Target, an HxlR family transcriptional regulator: MARARAQDRNVCGVSAAIAVVEGKWKPTLLWLLESGPHRPAELRRKLPEISEKVLTQALREMEADGLVHREVYDVLPLKTVYSLTGIGRELSELLAPLSHWGHRRLDSLTAVPTAS

Starting minibinder: SEEEEELEKLFKEFKKKISEYSPEGGKKFDKFKKYLEKLAEEYEGEEREEKITNALIGFAFAVIPEKKANQ

Structure prediction before any mutation:
């Protein structure tokens, strides 16, 4: 089973934390929510590649891990809004070097659109 | 390679950020970096980036103290 690889990493606490935030979309969702609360539809518009099912699952996992807060407003239609918790905001700030690294790589790939 | 140079730059910047937040976290990162280097040797391309990204996120989360949950 793949769990033997986590134990091989020699850091049980870190391995558990990796599982908690594991996922293609969670870092990007942290960044988007850094600017303020978002409805799921707003997040999907900013991340057109994510499916509604995957987005919902990621947000619920982040809520369960204490990274985001889910607020439901009793209006018609029901309105759900996600925002960062204090822990989520601190995590987002610590990940700034990762955001910069991702943007530098994307800029490098797109900034040289040569004819070849 | 440029990809490996960018990863080394990322690890350096990440350690600096972690160390400013938590000196103990910065010390733990030195050991954790060996794991990151093994990931960089084992994987390539997008999979390597995904593994490195997830590992860094998990490390950062583990460094954040739960003192905010007690407030």

All structures and binding outcomes described here were computed rather than measured.

## Variant 1

The binder mutation p.Leu10Asn sharply decreased predicted affinity. In helix 1 of the starting design, Leu10 lay against target Pro97, Leu98 and Trp101, whereas the variant could not be placed reliably. A polar amide was probably a poor substitute for leucine on this nonpolar patch.

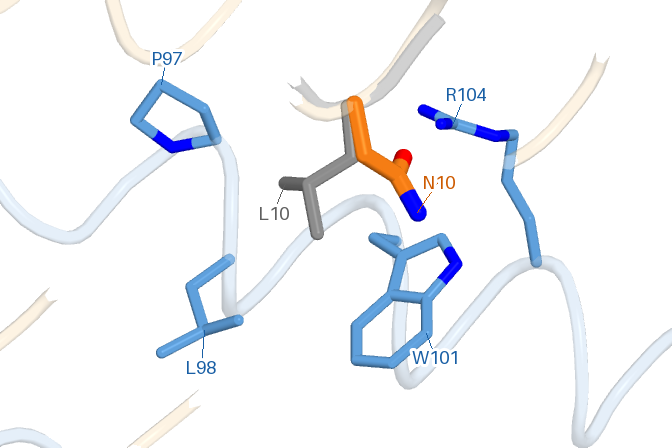
The p.Leu10Asn mutation, overlaid on the earlier pose, with the old side chain gray, the new one orange, and target Pro97, Leu98 and Trp101 blue. Dashes in these pictures mark polar contacts in a single prediction; the text follows the consensus of the predictions, so the two can differ.

## Variant 2

With p.Phe59Val + p.Phe61Ile + p.Ala62Val in helix 3, computed binding went down relative to the start. Of these binder residues, only Phe61 had steadily touched the target, at Val20, Leu67 and Leu91. The variant's placement was uncertain. Losing the ring may have left that hydrophobic site underfilled, although the other mutations could have contributed.

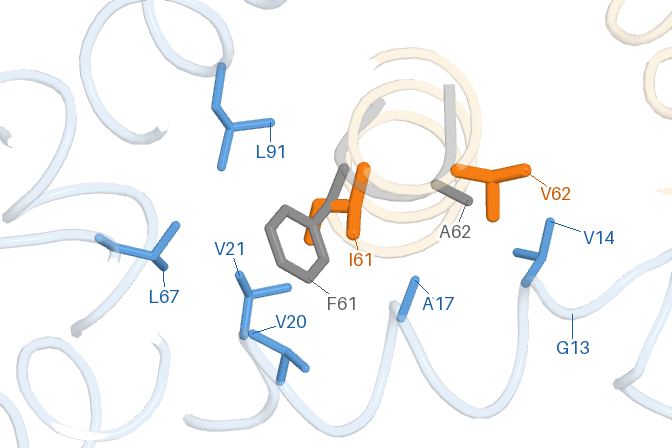
The p.Phe61Ile + p.Ala62Val mutations with target Val20, Leu67 and Leu91.

## Variant 3

The helix 3 mutation p.Ile57Asp came out far behind the start in the prediction. Binder Ile57 had nestled among target Pro27, Leu95 and Leu98, and no dependable complex emerged with aspartate. Burying a carboxylate without a polar partner is costly, which likely explained the loss.

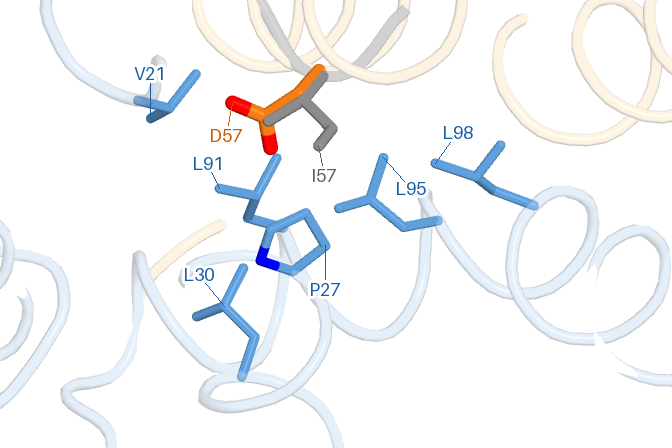
The p.Ile57Asp mutation, overlaid on the earlier pose, with target Pro27, Leu95 and Leu98.

## Variant 4

In helix 1, p.Lys17Tyr was predicted to be very harmful. Binder Lys17 had rested on target Pro97, but the variant's contacts could not be assigned. Lysine can pack through its flexible hydrocarbon stem, and a rigid ring may have been harder to accommodate.

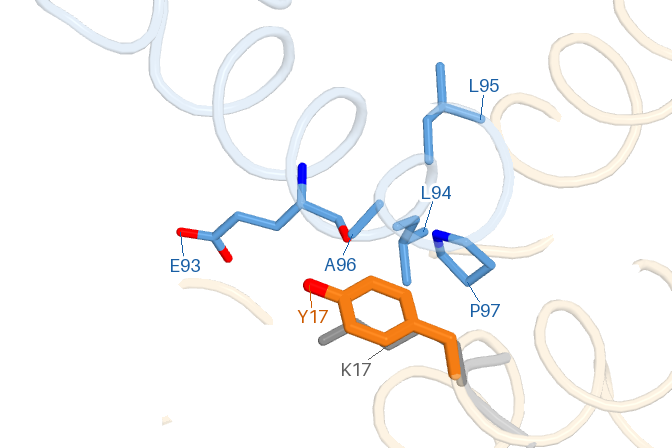
The p.Lys17Tyr mutation, overlaid on the earlier pose, with target Leu94, Ala96 and Pro97.

## Variant 5

The mutation p.Lys9Met was predicted to be harmless, leaving computed binding about level with the start. Neither side chain at this helix 1 position made lasting contact with the target, which probably explained the tolerance. The mutation was not kept.

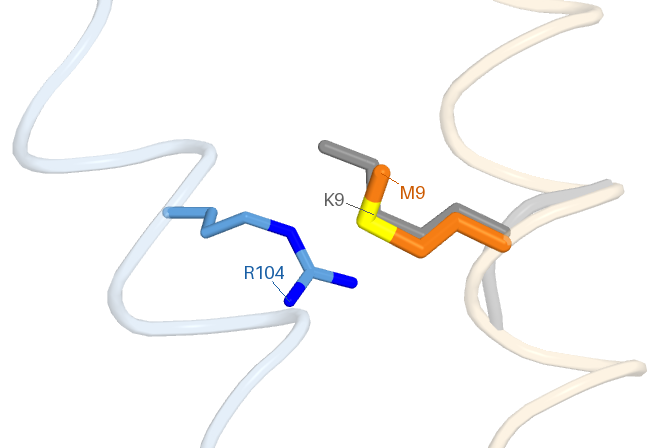
The p.Lys9Met mutation with target Arg104.

## Variant 6

Computed binding went down steeply with p.Leu10Tyr. The packing of binder Leu10 against target Pro97, Leu98 and Trp101 gave way to an uncertain arrangement. Since asparagine had also fared badly, the site appeared to prefer a nonpolar side chain of moderate size.

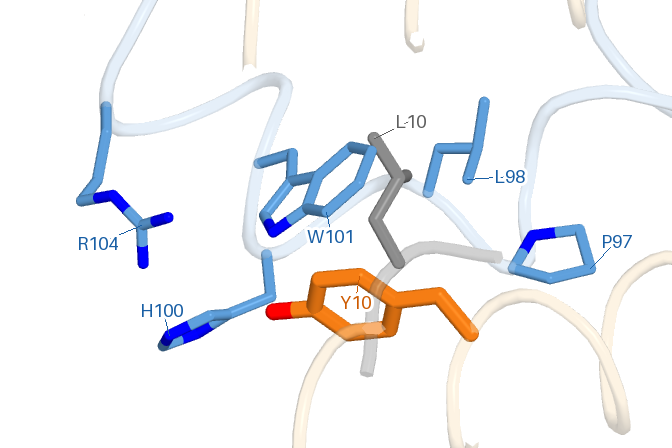
The p.Leu10Tyr mutation with target Pro97, Leu98 and Trp101.

## Variant 7

The combination p.Phe32Leu + p.Tyr35Lys + p.Ile64Tyr greatly decreased predicted affinity. In binder helix 2, Phe32 had touched target Val14, while Tyr35 had no regular partner. In helix 3, Ile64 had met target Leu91 and Leu94. Tyrosine may have crowded those leucines, but without a reliable model or separate mutations, the cause remained open.

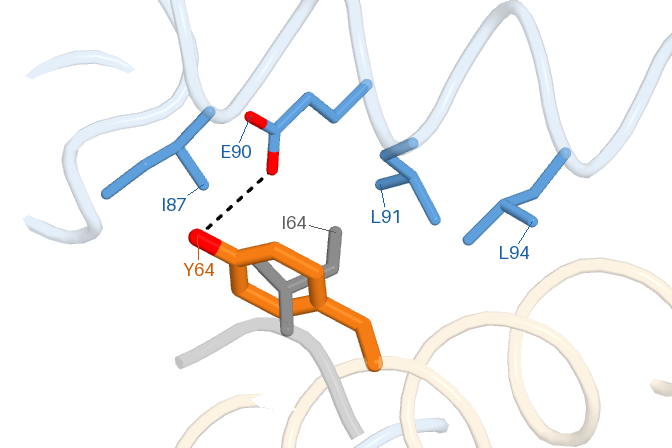
The p.Ile64Tyr mutation with target Ile87, Glu90, Leu91 and Leu94.

## Variant 8

The prediction put p.Glu6Ala + p.Leu56His + p.Lys68Arg far behind the start. Binder Glu6 and Lys68 had only grazed target Trp101 and Ile87, respectively, whereas Leu56 in helix 3 had packed against target Leu98. No trustworthy pose was found. A polar histidine in that leucine pairing was one plausible cause, though it was not tested alone.

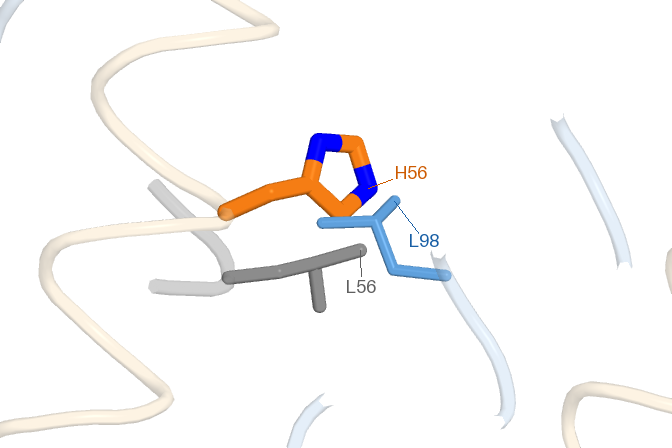
The p.Leu56His mutation, overlaid on the earlier pose, with target Leu98.

## Variant 9

Predicted affinity decreased with p.Leu10Tyr + p.Phe61Val + p.Lys68Arg. Binder Leu10 and Phe61 had occupied separate hydrophobic patches, around target Trp101 and Leu91, and the variant had no well-defined placement. The loss was smaller than with p.Leu10Tyr alone, a difference the contacts did not explain.

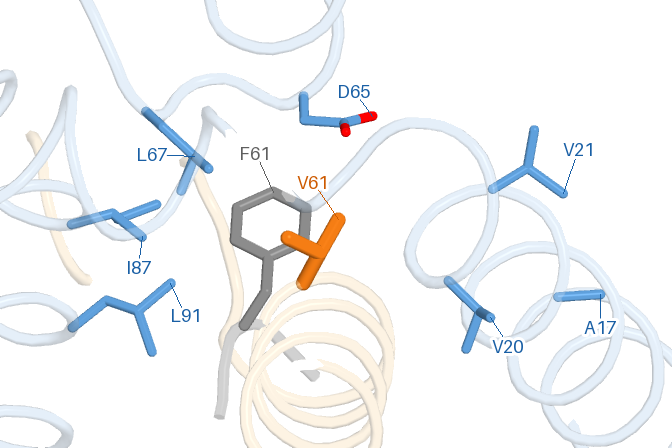
The p.Phe61Val mutation with target Val20, Leu67 and Leu91.

## Variant 10

Together, p.Tyr21Asn + p.Tyr35Phe + p.Ile57Val were predicted to be very harmful, so the start remained the best design so far. Binder Tyr21, in helix 1, had hydrogen-bonded to target Glu90 and leaned on Leu94, while binder Ile57 had met target Pro27, Leu95 and Leu98. The shorter replacements may have fallen short of these partners, but the new complex was too uncertain to tell.

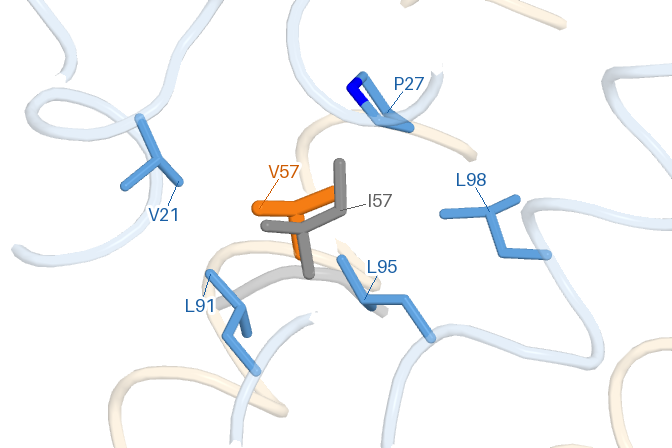
The p.Ile57Val mutation with target Pro27, Leu95 and Leu98.

## Variant 11

With p.Lys31Glu + p.Pro65Glu + p.Lys68Arg, predicted affinity increased greatly. Where binder Lys68 had merely brushed target Ile87, Arg68 packed against it and formed a salt bridge with target Glu90. The binder shifted, and its Phe61 also reached target Ile87. Binder positions 31 and 65 had no steady contacts before or after.

Arginine's long, positively charged side chain suited this site, yet the same mutation had appeared in Variants 8 and 9 without rescuing them. Removing proline may also have steadied helix 3, so no single mutation could be credited. All three were carried forward in the new best design so far.

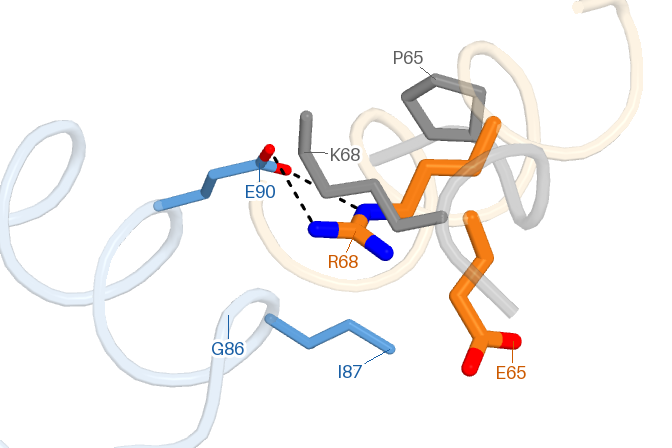
The p.Pro65Glu + p.Lys68Arg mutations, with the old binder overlaid on the new pose, beside target Gly86, Ile87 and Glu90.

## Variant 12

Adding p.Phe14Thr + p.Phe32Ile + p.Glu46Ser to that design sent computed binding sharply down. Binder Phe14 had lightly touched target Leu94, Leu95 and Pro97, binder Phe32 had skimmed target Val11, and binder Glu46 had no consistent partner. The variant could not be positioned with confidence. Such faint contacts hardly explained the loss, so the rings may also have supported the binder's own fold.

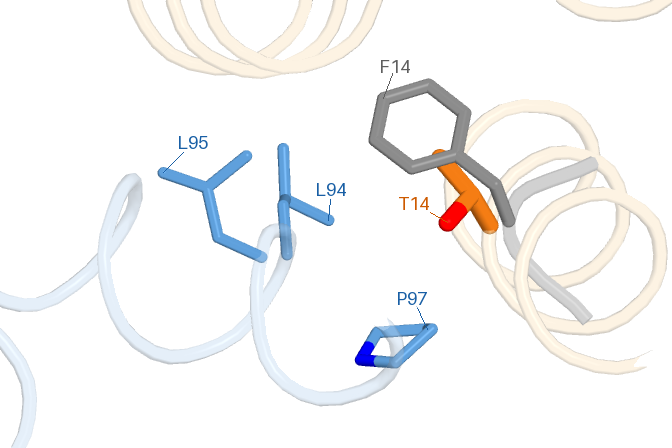
The p.Phe14Thr mutation, overlaid on the earlier pose, with target Leu94, Leu95 and Pro97.

## Variant 13

In the prediction, p.Leu10Tyr + p.Lys17Tyr + p.Asn54Phe came out far behind the best design so far. Binder Tyr10 kept target Trp101 but lost Pro97 and Leu98. Binder Tyr17 kept target Pro97 and exchanged Leu94 for Ala96. In binder helix 3, Phe54 replaced a hydrogen bond to the target's Gly23 backbone with packing against Gly23 and Pro27. Both tyrosines had been unfavorable singly, so the effect of Phe54 remained unclear.

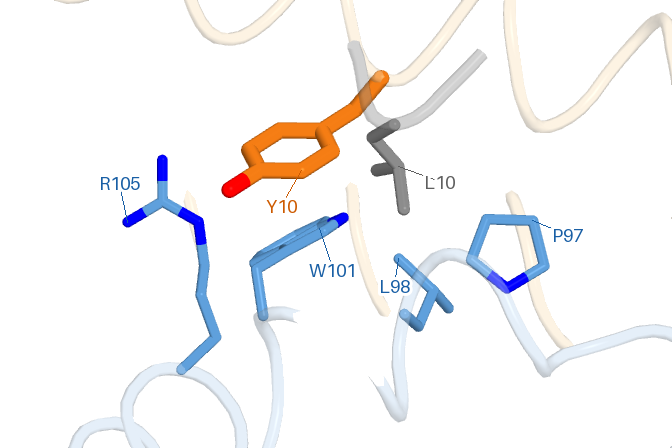
The p.Leu10Tyr mutation with target Pro97, Leu98 and Trp101.

## Variant 14

Computed binding went up with p.Ile57Thr, which was carried forward. Like isoleucine before it, binder Thr57 touched target Val21, Pro27 and Leu95. The gains lay nearby: binder Thr53 reached target Pro27, and binder Phe61 added target Val21 and Asp65.

Threonine keeps isoleucine's branched shape but is smaller, which may have let helix 3 settle closer, and it lacks the charge of aspartate. The similarly sized valine had been tried only alongside other mutations, in Variant 10, and offered no clean comparison.

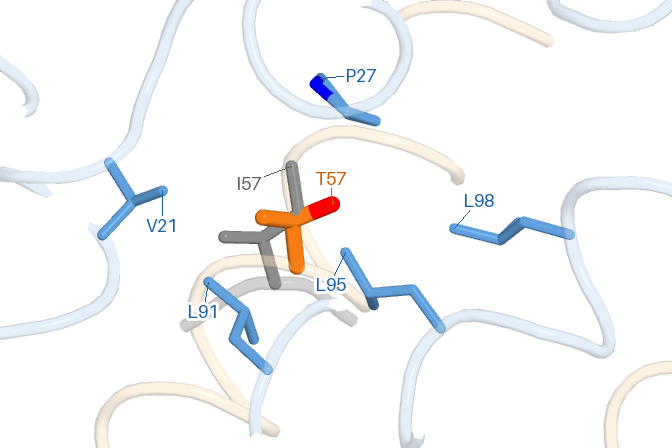
The p.Ile57Thr mutation with target Val21, Pro27 and Leu95.

## Variant 15

Relative to the best design so far, p.Leu10Ala + p.Glu65Tyr + p.Arg68Ile strongly decreased predicted affinity. Binder Ala10 retained only target Trp101, and binder Ile68 kept target Ile87 but lost the salt bridge to Glu90. Binder Tyr65 gained a hydrogen bond to the target's Asp65 backbone and contact with Ile87, while binder Lys17 picked up target Leu94. These additions apparently did not offset the losses.

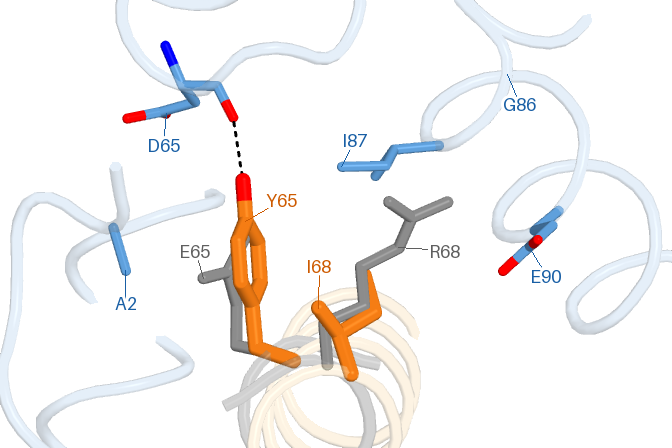
The p.Glu65Tyr + p.Arg68Ile mutations with target Asp65, Ile87 and Glu90.

## Variant 16

The helix 1 mutation p.Phe14Ala was predicted to be highly harmful. Binder Phe14 had rested on target Leu95, whereas Ala14 touched target Pro97 in a shifted pose. Binder Leu10 lost target Pro97 and Leu98, and binder Leu7 moved from target Trp101 to Arg104 and Arg105. A new salt bridge from binder Glu6 to target Arg104 did not compensate. The ring probably held helix 1 where its neighbors could pack well.

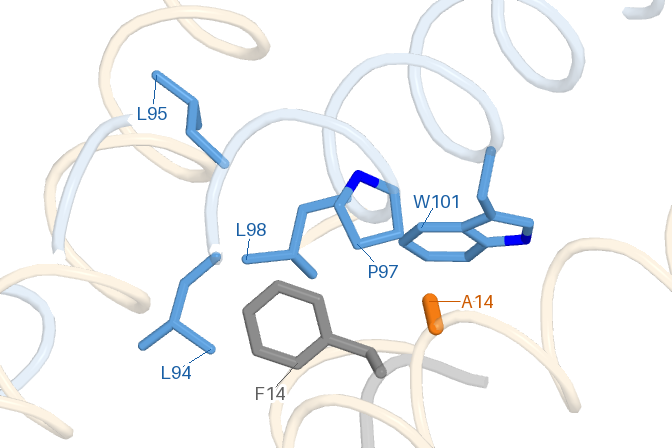
The p.Phe14Ala mutation with target Leu95, Pro97, Leu98 and Trp101.

## What the predictions favored

The best design overall was Variant 14, carrying p.Lys31Glu + p.Ile57Thr + p.Pro65Glu + p.Lys68Arg. Its predicted affinity was far above that of the start, and its interface was modelled with confidence.

Final sequence: SEEEEELEKLFKEFKKKISEYSPEGGKKFDEFKKYLEKLAEEYEGEEREEKITNALTGFAFAVIEEKRANQ

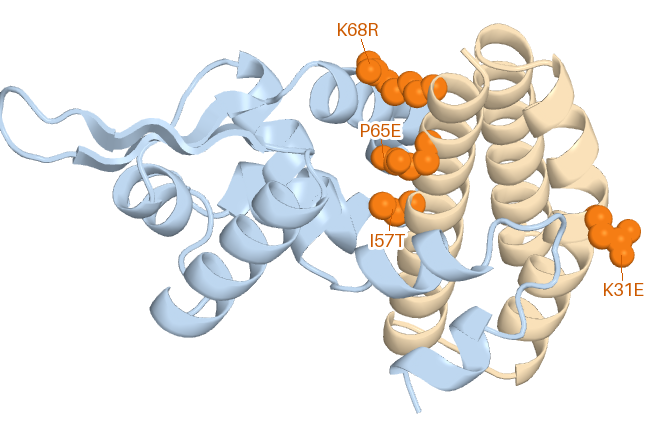
The whole final complex, with the target pale blue, the binder pale orange, and side chains that differ from the start as orange spheres.

The predictions favored a largely nonpolar face built from binder helices 1 and 3. In helix 1, single mutations supported leucine at position 10 against target Pro97, Leu98 and Trp101, phenylalanine at 14 against target Leu95, and flexible lysine at 17 beside target Pro97. In helix 3, position 57 did best with small, uncharged threonine. Binder Leu56, Phe61 and Ile64 extended the hydrophobic face, although their evidence came only from combined mutations.

With the same caveat, the predictions favored polar partners for target Glu90: a hydrogen bond from binder Tyr21 and a salt bridge from binder Arg68, the latter introduced with glutamates at 31 and 65. They disfavored a negative charge at 57, asparagine or tyrosine at 10, tyrosine at 17, loss of the ring at 14, and new peripheral contacts gained at the expense of the central hydrophobic packing.